Engineer: An arginine on one of the target's strands lies against the first binding loop of our nanobody. The target is ribosome-binding factor A from Clostridia.

Target sequence: MIDLRRSDRVGDEIRRVVADIIQNEIKDPRLPPMVSVVEVRMSRDLSHAYLYISVMGDEQVRKDCEAALSSASGYIRRALTGRVRLRVAPELHFVIDHSIEHGARMIRLIDEAIGGSRKND

Starting nanobody: QVKLEESGGGLVQAGGSLRLSCAASERIFNSDYMAWFRQAPGAEREFVAVIAWRDGKTYYADSVKGRFTISRDNAKVTVYLQMNNLKREDTAVYFCAVLREERGRSGFEPKSYWGQGTQVTVSS

Predicted complex (target, then binder):
């Protein structure tokens, strides 16, 4: 078992709290019913939280979810203040992923790992 | 930064089998992929197999489909490549990689972390 850093533990705590907030406190109709907080990555100074969100649906569902979460960002950030042990709540960044886009992302990451464009145009 | 250590390479007769292992030094995120690539002498590095860390879904290059299997052990933070029915053209240095996106200067950018590679040699 790899030892978790403090930023990893804070990220896991934020993941659970934000999942609860999204499920129980966000009433925006643009928020789709199948929203999962997959992972939260913290910056080293804990001032930024990158929230990886998975939704079921197409690009329109992703856009609607992104709009809903962006609109709720201030609310979510304030709600975190009383629920996690941080001096200052982090700035929230939402990265929304959906099932249709998953394969294209994988292919791009593989191509970039090989070195992107071939030397010949 | 995540460090990767491959093992299990070696010399094997054509038709034989080998199992490669790659252990990660740090947590692999659910949004990450772990992959195997290979590079034969004088050739460009090529994709072999990938596993999505979140759900374990796997994908393979056509040249190895049906012969190679990528798998993982979450608790050991380790990925495996089972190579069956090996052919002379499978001879290469095999590299394990973590593929992810990280915040860069222009938003989120691809980032890969690599092991040092392990040699697989298939003799006739």
């Amino acid at each position: 078992m790899i030892d978790l850093r403090r930023s990893d533990r804070v990220g896991d705590e934020i993941r659970r709290v934000v999942a609860d907030i999204i499920q129980n406190e966000i009433k925006d109709p643009r928020l789709p019913p199948m929203v999962s907080v997959v992972e939260v990555r913290m910056s080293r100074d804990l001032s930024h939280a990158y929230l990886y969100i998975s939704v079921m649906g197409d690009e329109q569902v992703r856009k609607d979810c992104e709009a809903a979460l962006s609109s709720a960002s201030g609310y979510i950030r304030r709600a975190l203040t009383g629920r996690v042990r941080l001096r200052v709540a982090p700035e929230l960044h939402f990265v929304i992923d959906h099932s249709i886009e998953h394969g294209a992302r994988m292919i791009r990451l593989i191509d970039e790992a090989i070195g992107g464009s071939r030397k010949n145009d | 930064q995540v460090k990767l250590e491959e093992s299990g390479g070696g010399l094997v007769q054509a038709g034989g089998s080998l199992r490669l292992s790659c252990a990660a030094s740090e947590r692999i995120f659910n949004s990450d992929y772990m992959a195997w690539f290979r590079q034969a002498p004088g050739a460009e590095r090529e994709f072999v197999a990938v596993i999505a860390w979140r759900d374990g879904k796997t994908y393979y290059a056509d040249s190895v489909k049906g012969r190679f299997t990528i798998s993982r052990d979450n608790a050991k933070v380790t990925v495996y490549l089972q190579m069956n029915n090996l052919k002379r053209e499978d001879t290469a240095v095999y590299f394990c990689a973590v593929l992810r996106e990280e915040r860069g200067r222009s938003g989120f950018e691809p980032k890969s972390y690599w092991g040092q590679g392990t040699q697989v040699t298939v003799s006739s």

Analyst: That is target R41, numbering sequentially along each chain, without an antibody scheme. The nanobody also covers a helix bearing target H102, M106, L109 and I110. All structures and binding outcomes here are predictions, with no measurements behind them.

Engineer: Good or bad for binding: the nanobody mutations Y33->N and S112->M?

Analyst: Bad, by prediction. In CDR1, Y33 hydrogen-bonds to target H102 and rests on M106 and L109, while S112 in CDR3 only grazes target A113. The variant has no reliable pose, but asparagine is probably too small to replace the ring.

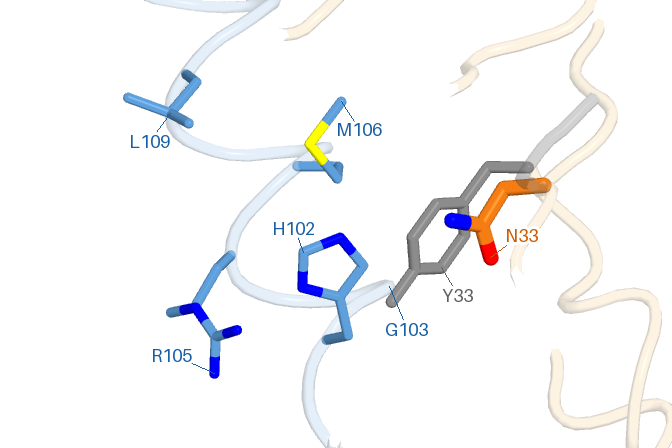
Y33->N near target H102, M106 and L109, with the old side chain gray, the new orange and target residues blue. The close-ups each come from a single predicted structure, whose polar contacts are dashed; the text counts only contacts that most of the models share.

Engineer: How is binding affected by F29->D, N30->F and R100->K?

Analyst: Negatively, in the prediction, and the pose becomes uncertain. In CDR1, F29 lies against target E39 and R41, and N30 hydrogen-bonds to the backbone of target V38. Aspartate removes a ring and phenylalanine a polar group. Lysine keeps CDR3's positive charge near target R41.

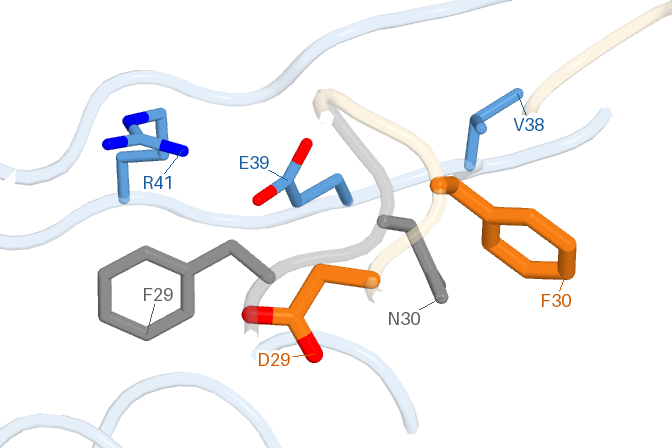
N30->F and F29->D near target V38, E39 and R41.

Engineer: Does the L99->I, E101->Q variant hold the target more tightly?

Analyst: Seemingly not; its predicted grip loosens, with no dependable pose. In CDR3, L99 meets target L109 and I110, and E101 forms a salt bridge with target R105. Neutralizing that acid or reshaping the leucine could be responsible.

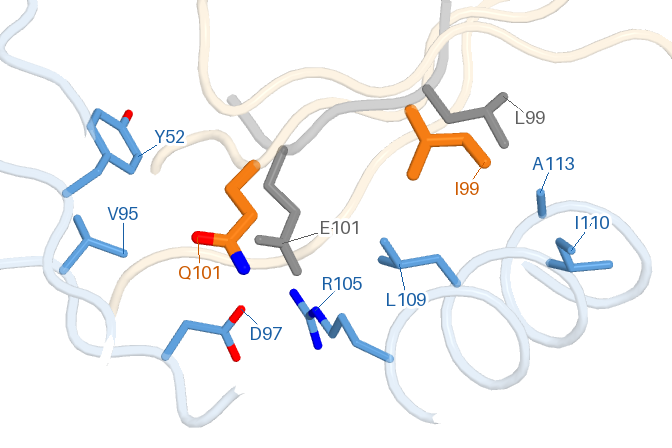
E101->Q and L99->I near target R105, L109 and I110.

Engineer: Would E26->D, R54->V and R100->I outcompete the running best?

Analyst: No, that variant is predicted to lose. E26 in CDR1 pairs with target R5, and R54 in CDR2 leans on target V38. Shorter side chains may fall short, though no trustworthy pose confirms it. Removing R100's charge near target R41 doesn't rescue the set.

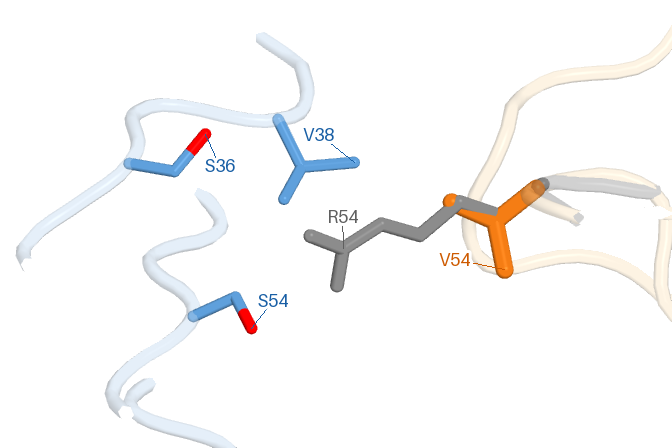
R54->V near target S36 and V38, with the variant laid onto the earlier pose.

Engineer: If we make R54->Y and L99->F, do we lose affinity?

Analyst: Yes, predicted affinity falls, and the placement is unresolved. Rings may fit poorly beside target V38, or against target L109 and I110. The starting design remains the running best.

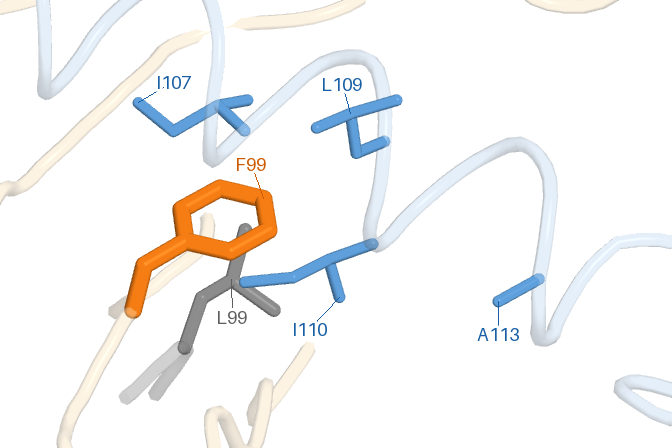
L99->F near target L109, I110 and A113.

Engineer: Good or bad: F29->Y, K57->S and R103->P?

Analyst: Very good, by prediction; this becomes the running best. Y29 keeps the ring against target E39 and R41 and adds hydrogen bonds to target R5 and D8, plausibly through its hydroxyl. In CDR3, P103 rests on target Y50 as arginine did, and neighboring E102 gains a salt bridge to target R41. Position 57 in CDR2 makes no lasting contact either way. The credit can't be divided.

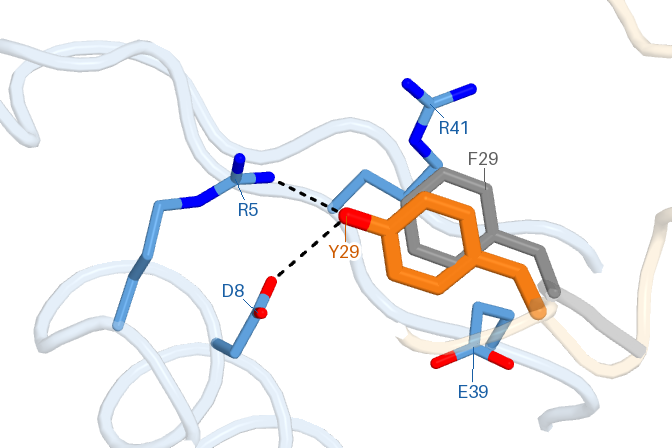
F29->Y near target R5, D8, E39 and R41.

Engineer: How do Y29->S and Y59->M affect binding?

Analyst: Very negatively, as modelled, leaving no credible pose. Serine has a hydroxyl but probably cannot span tyrosine's contacts. Y59 in CDR2 touches target M106, so that swap may also contribute.

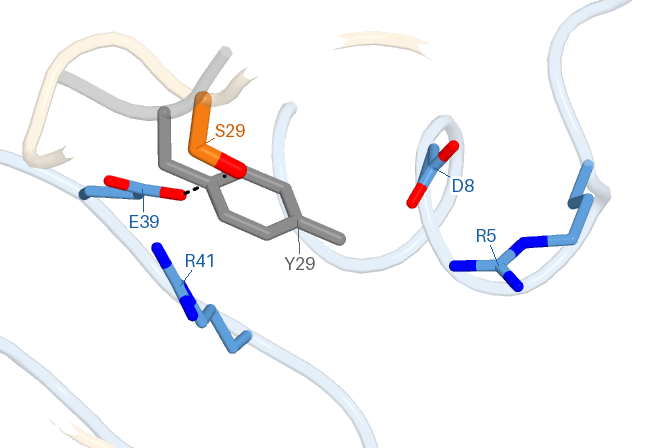
Y29->S near target R5, D8, E39 and R41.

Engineer: Does the R27->T, N30->R, R100->F variant grip more tightly?

Analyst: Seemingly not; its predicted grip loosens sharply. R27 in CDR1 has salt bridges to target D12 and E39, whereas T27 just touches target R5. R30 takes over D12 but gives up the bonds to target V38 and E39. The pose shifts, pulling Y29 off target E39 and R41, and F100 makes only glancing contact.

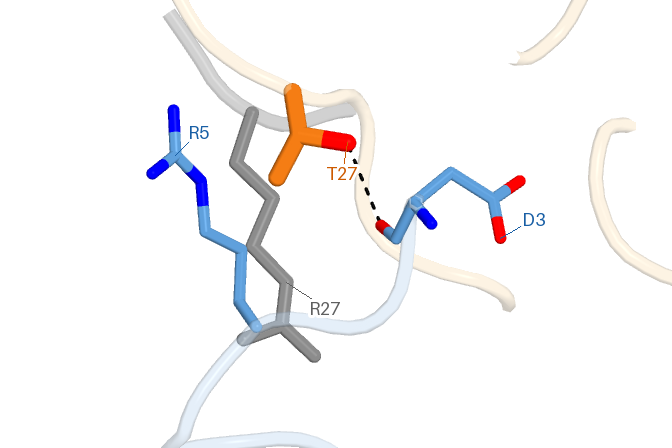
R27->T near target D3 and R5, with the old binder laid onto the new pose.

Engineer: Would S31->A, Y33->S and E101->L outcompete the running best?

Analyst: No, the prediction has it losing. A31 in CDR1 still touches target Y52, but S33 loses the hydrogen bonds to target H102 and hardly reaches M106. L101 gives up the salt bridge to target R105. Either loss could matter.

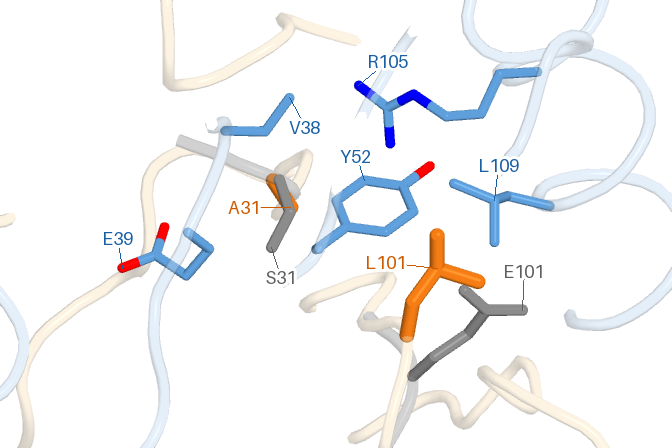
E101->L and S31->A near target E39, Y52 and R105.

Engineer: Do Y29->F and R54->N cost affinity?

Analyst: Yes, computed affinity falls. F29 still covers target E39 and R41 but cannot hydrogen-bond to R5 and D8, suggesting the hydroxyl matters. However, N54 also leaves target V38, and E102 loses its bridge to target R41.

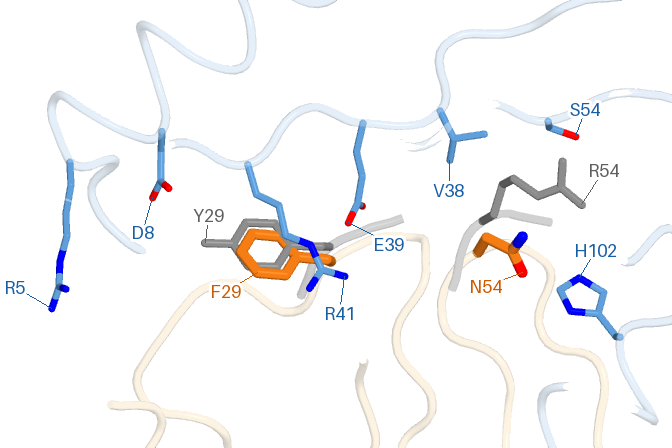
Y29->F and R54->N near target R5, D8, V38 and H102.

Engineer: Good or bad: R27->G, S31->G and P103->L?

Analyst: Very bad, by prediction, with no settled pose. The glycines strip the side chains meeting target D12 and Y52 and may loosen CDR1. Leucine removes proline's backbone constraint beside target Y50.

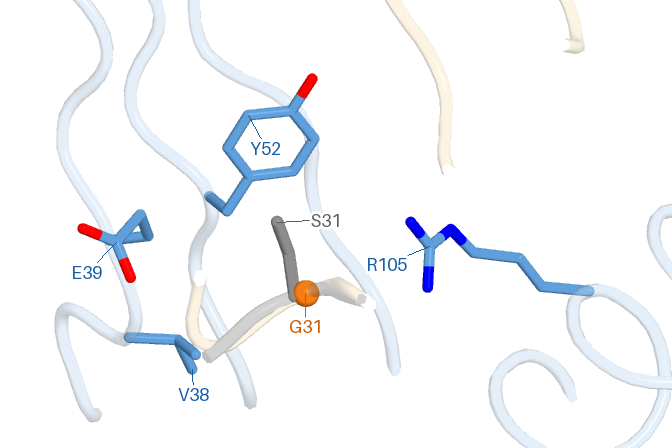
S31->G near target E39, Y52 and R105, with the variant laid onto the earlier pose.

Engineer: What do Y59->L and F108->L do to binding?

Analyst: They improve predicted binding and are carried forward. L59 still meets target M106. In CDR3, L108 keeps target Y50 but drops Y52 and V95. Elsewhere S31 gains hydrogen bonds to target E39, while N30 loses one to target V38. Perhaps smaller side chains let the loops settle, but the contacts don't clearly explain the gain.

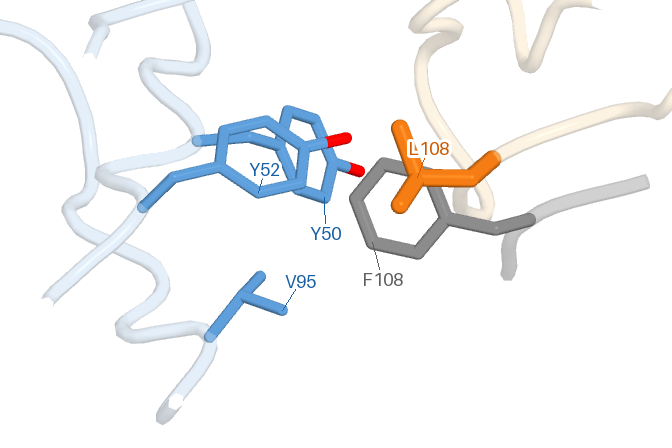
F108->L near target Y50, Y52 and V95.

Engineer: Does the Y29->K, R105->N variant hold on more tightly?

Analyst: Seemingly not; its modelled grip loosens. K29 forms a salt bridge with target D8 but puts positive charge beside target R41, where the ring lay, a likely penalty. E102 also loses its bridge to that arginine. The nanobody's own position 105, in CDR3, has no stable contact before or after.

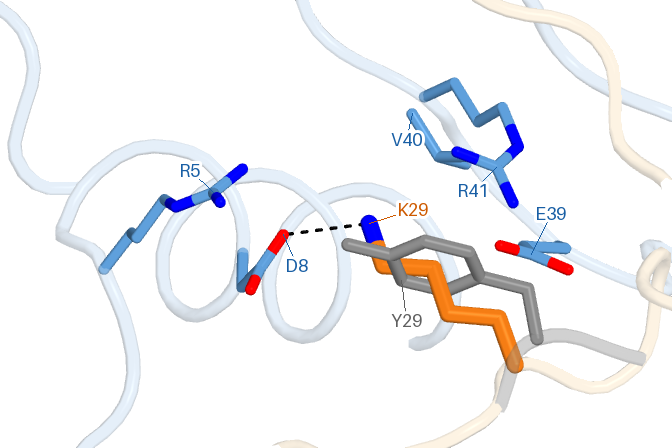
Y29->K near target D8, E39 and R41.

Engineer: Would V50->I, R54->S and K111->Y outcompete the running best?

Analyst: Yes, it is predicted to, and it takes over. I50 in CDR2 offers a little more hydrophobic bulk to the same target residues, M106 and I110. S54 trades target V38 and D97 for a hydrogen bond to target H102, and nanobody A52, D55 and S57 join it there. A small polar residue may let the loop approach, though the mutations aren't separated. Position 111 in CDR3 stays off the target.

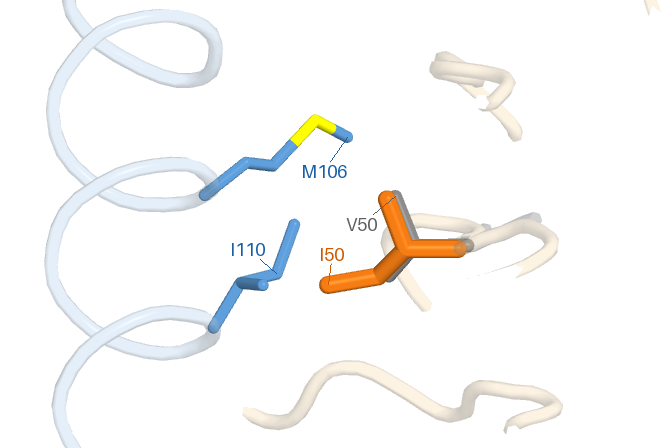
V50->I near target M106 and I110.

Engineer: If we make R27->L, E102->K and G104->F, does affinity drop?

Analyst: Yes, predicted affinity falls steeply, and the pose moves. The salt bridges from R27 to target D12 and from E102 to target R41 vanish, and lysine would be expected to repel that arginine. F104 in CDR3 loses glycine's backbone hydrogen bond to target Y50.

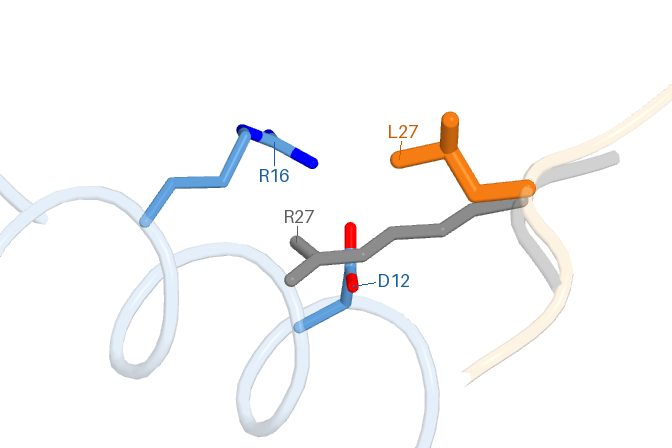
R27->L near target D12 and R16, with the old binder laid onto the new pose.

Engineer: Good or bad: I51->V, E101->Q and Y111->N?

Analyst: Very bad, by prediction. Position 51 in CDR2 only brushes target M106 either way, and 111 has no steady partner. That points to Q101, which hydrogen-bonds to target R105 but loses the salt bridge to target R108 and the backbone bond to target R41.

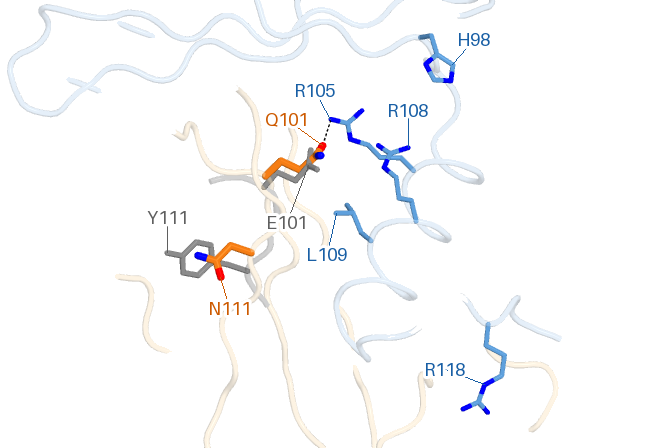
E101->Q and Y111->N near target R105, R108 and L109.

Engineer: How is binding affected by S57->A, P103->R and P110->G?

Analyst: Very negatively, as modelled. P103 nestles against target R41, M42, S43 and Y50; arginine keeps only Y50 and adds H93, and G104 loses its bond to target Y50. G110 swaps packing on target E112 for a backbone hydrogen bond, while A57 still touches target H102. Losing two prolines may leave CDR3 too flexible.

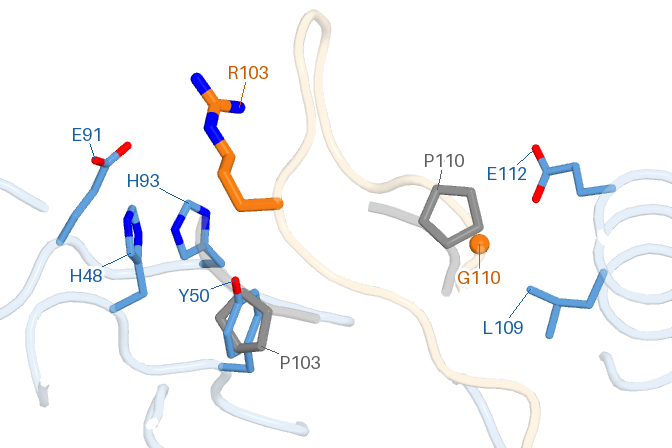
P103->R and P110->G near target Y50, H93 and E112, with the old binder laid onto the new pose.

Engineer: Which design is best overall?

Analyst: The one carrying F29->Y, V50->I, R54->S, K57->S, Y59->L, R103->P, F108->L and K111->Y. It is predicted to bind far better than the start, with a confidently modelled interface.

Final nanobody: QVKLEESGGGLVQAGGSLRLSCAASERIYNSDYMAWFRQAPGAEREFVAIIAWSDGSTLYADSVKGRFTISRDNAKVTVYLQMNNLKREDTAVYFCAVLREEPGRSGLEPYSYWGQGTQVTVSS

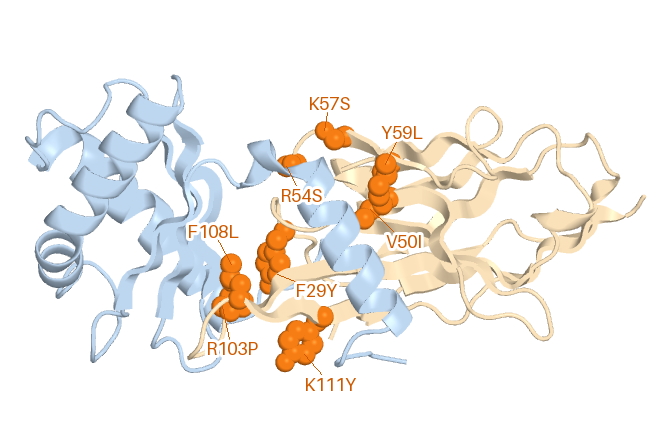
The final complex, with the target pale blue, the binder pale orange and side chains differing from the start as orange spheres.

Engineer: So what does this target want from a binder?

Analyst: The predictions favor tyrosine at nanobody position 29, its ring on target E39 and R41 and its hydroxyl toward D8. They favor complementary charges: nanobody R27 for target D12, and nanobody E101 and E102 for target R108 and R41. Along the target's M106, L109 and I110, they favor the nanobody's hydrophobic Y33, F37, F47, I50, L59 and L99, with small CDR2 residues around target H102. Beside target Y50, they favor nanobody P103, G104 and L108.

Since mutations came in groups, these preferences are inferences. On that basis, avoid shrinking nanobody Y29 or Y33, neutralizing E101, removing R27, replacing the CDR3 prolines, or adding positive charge beside target R41.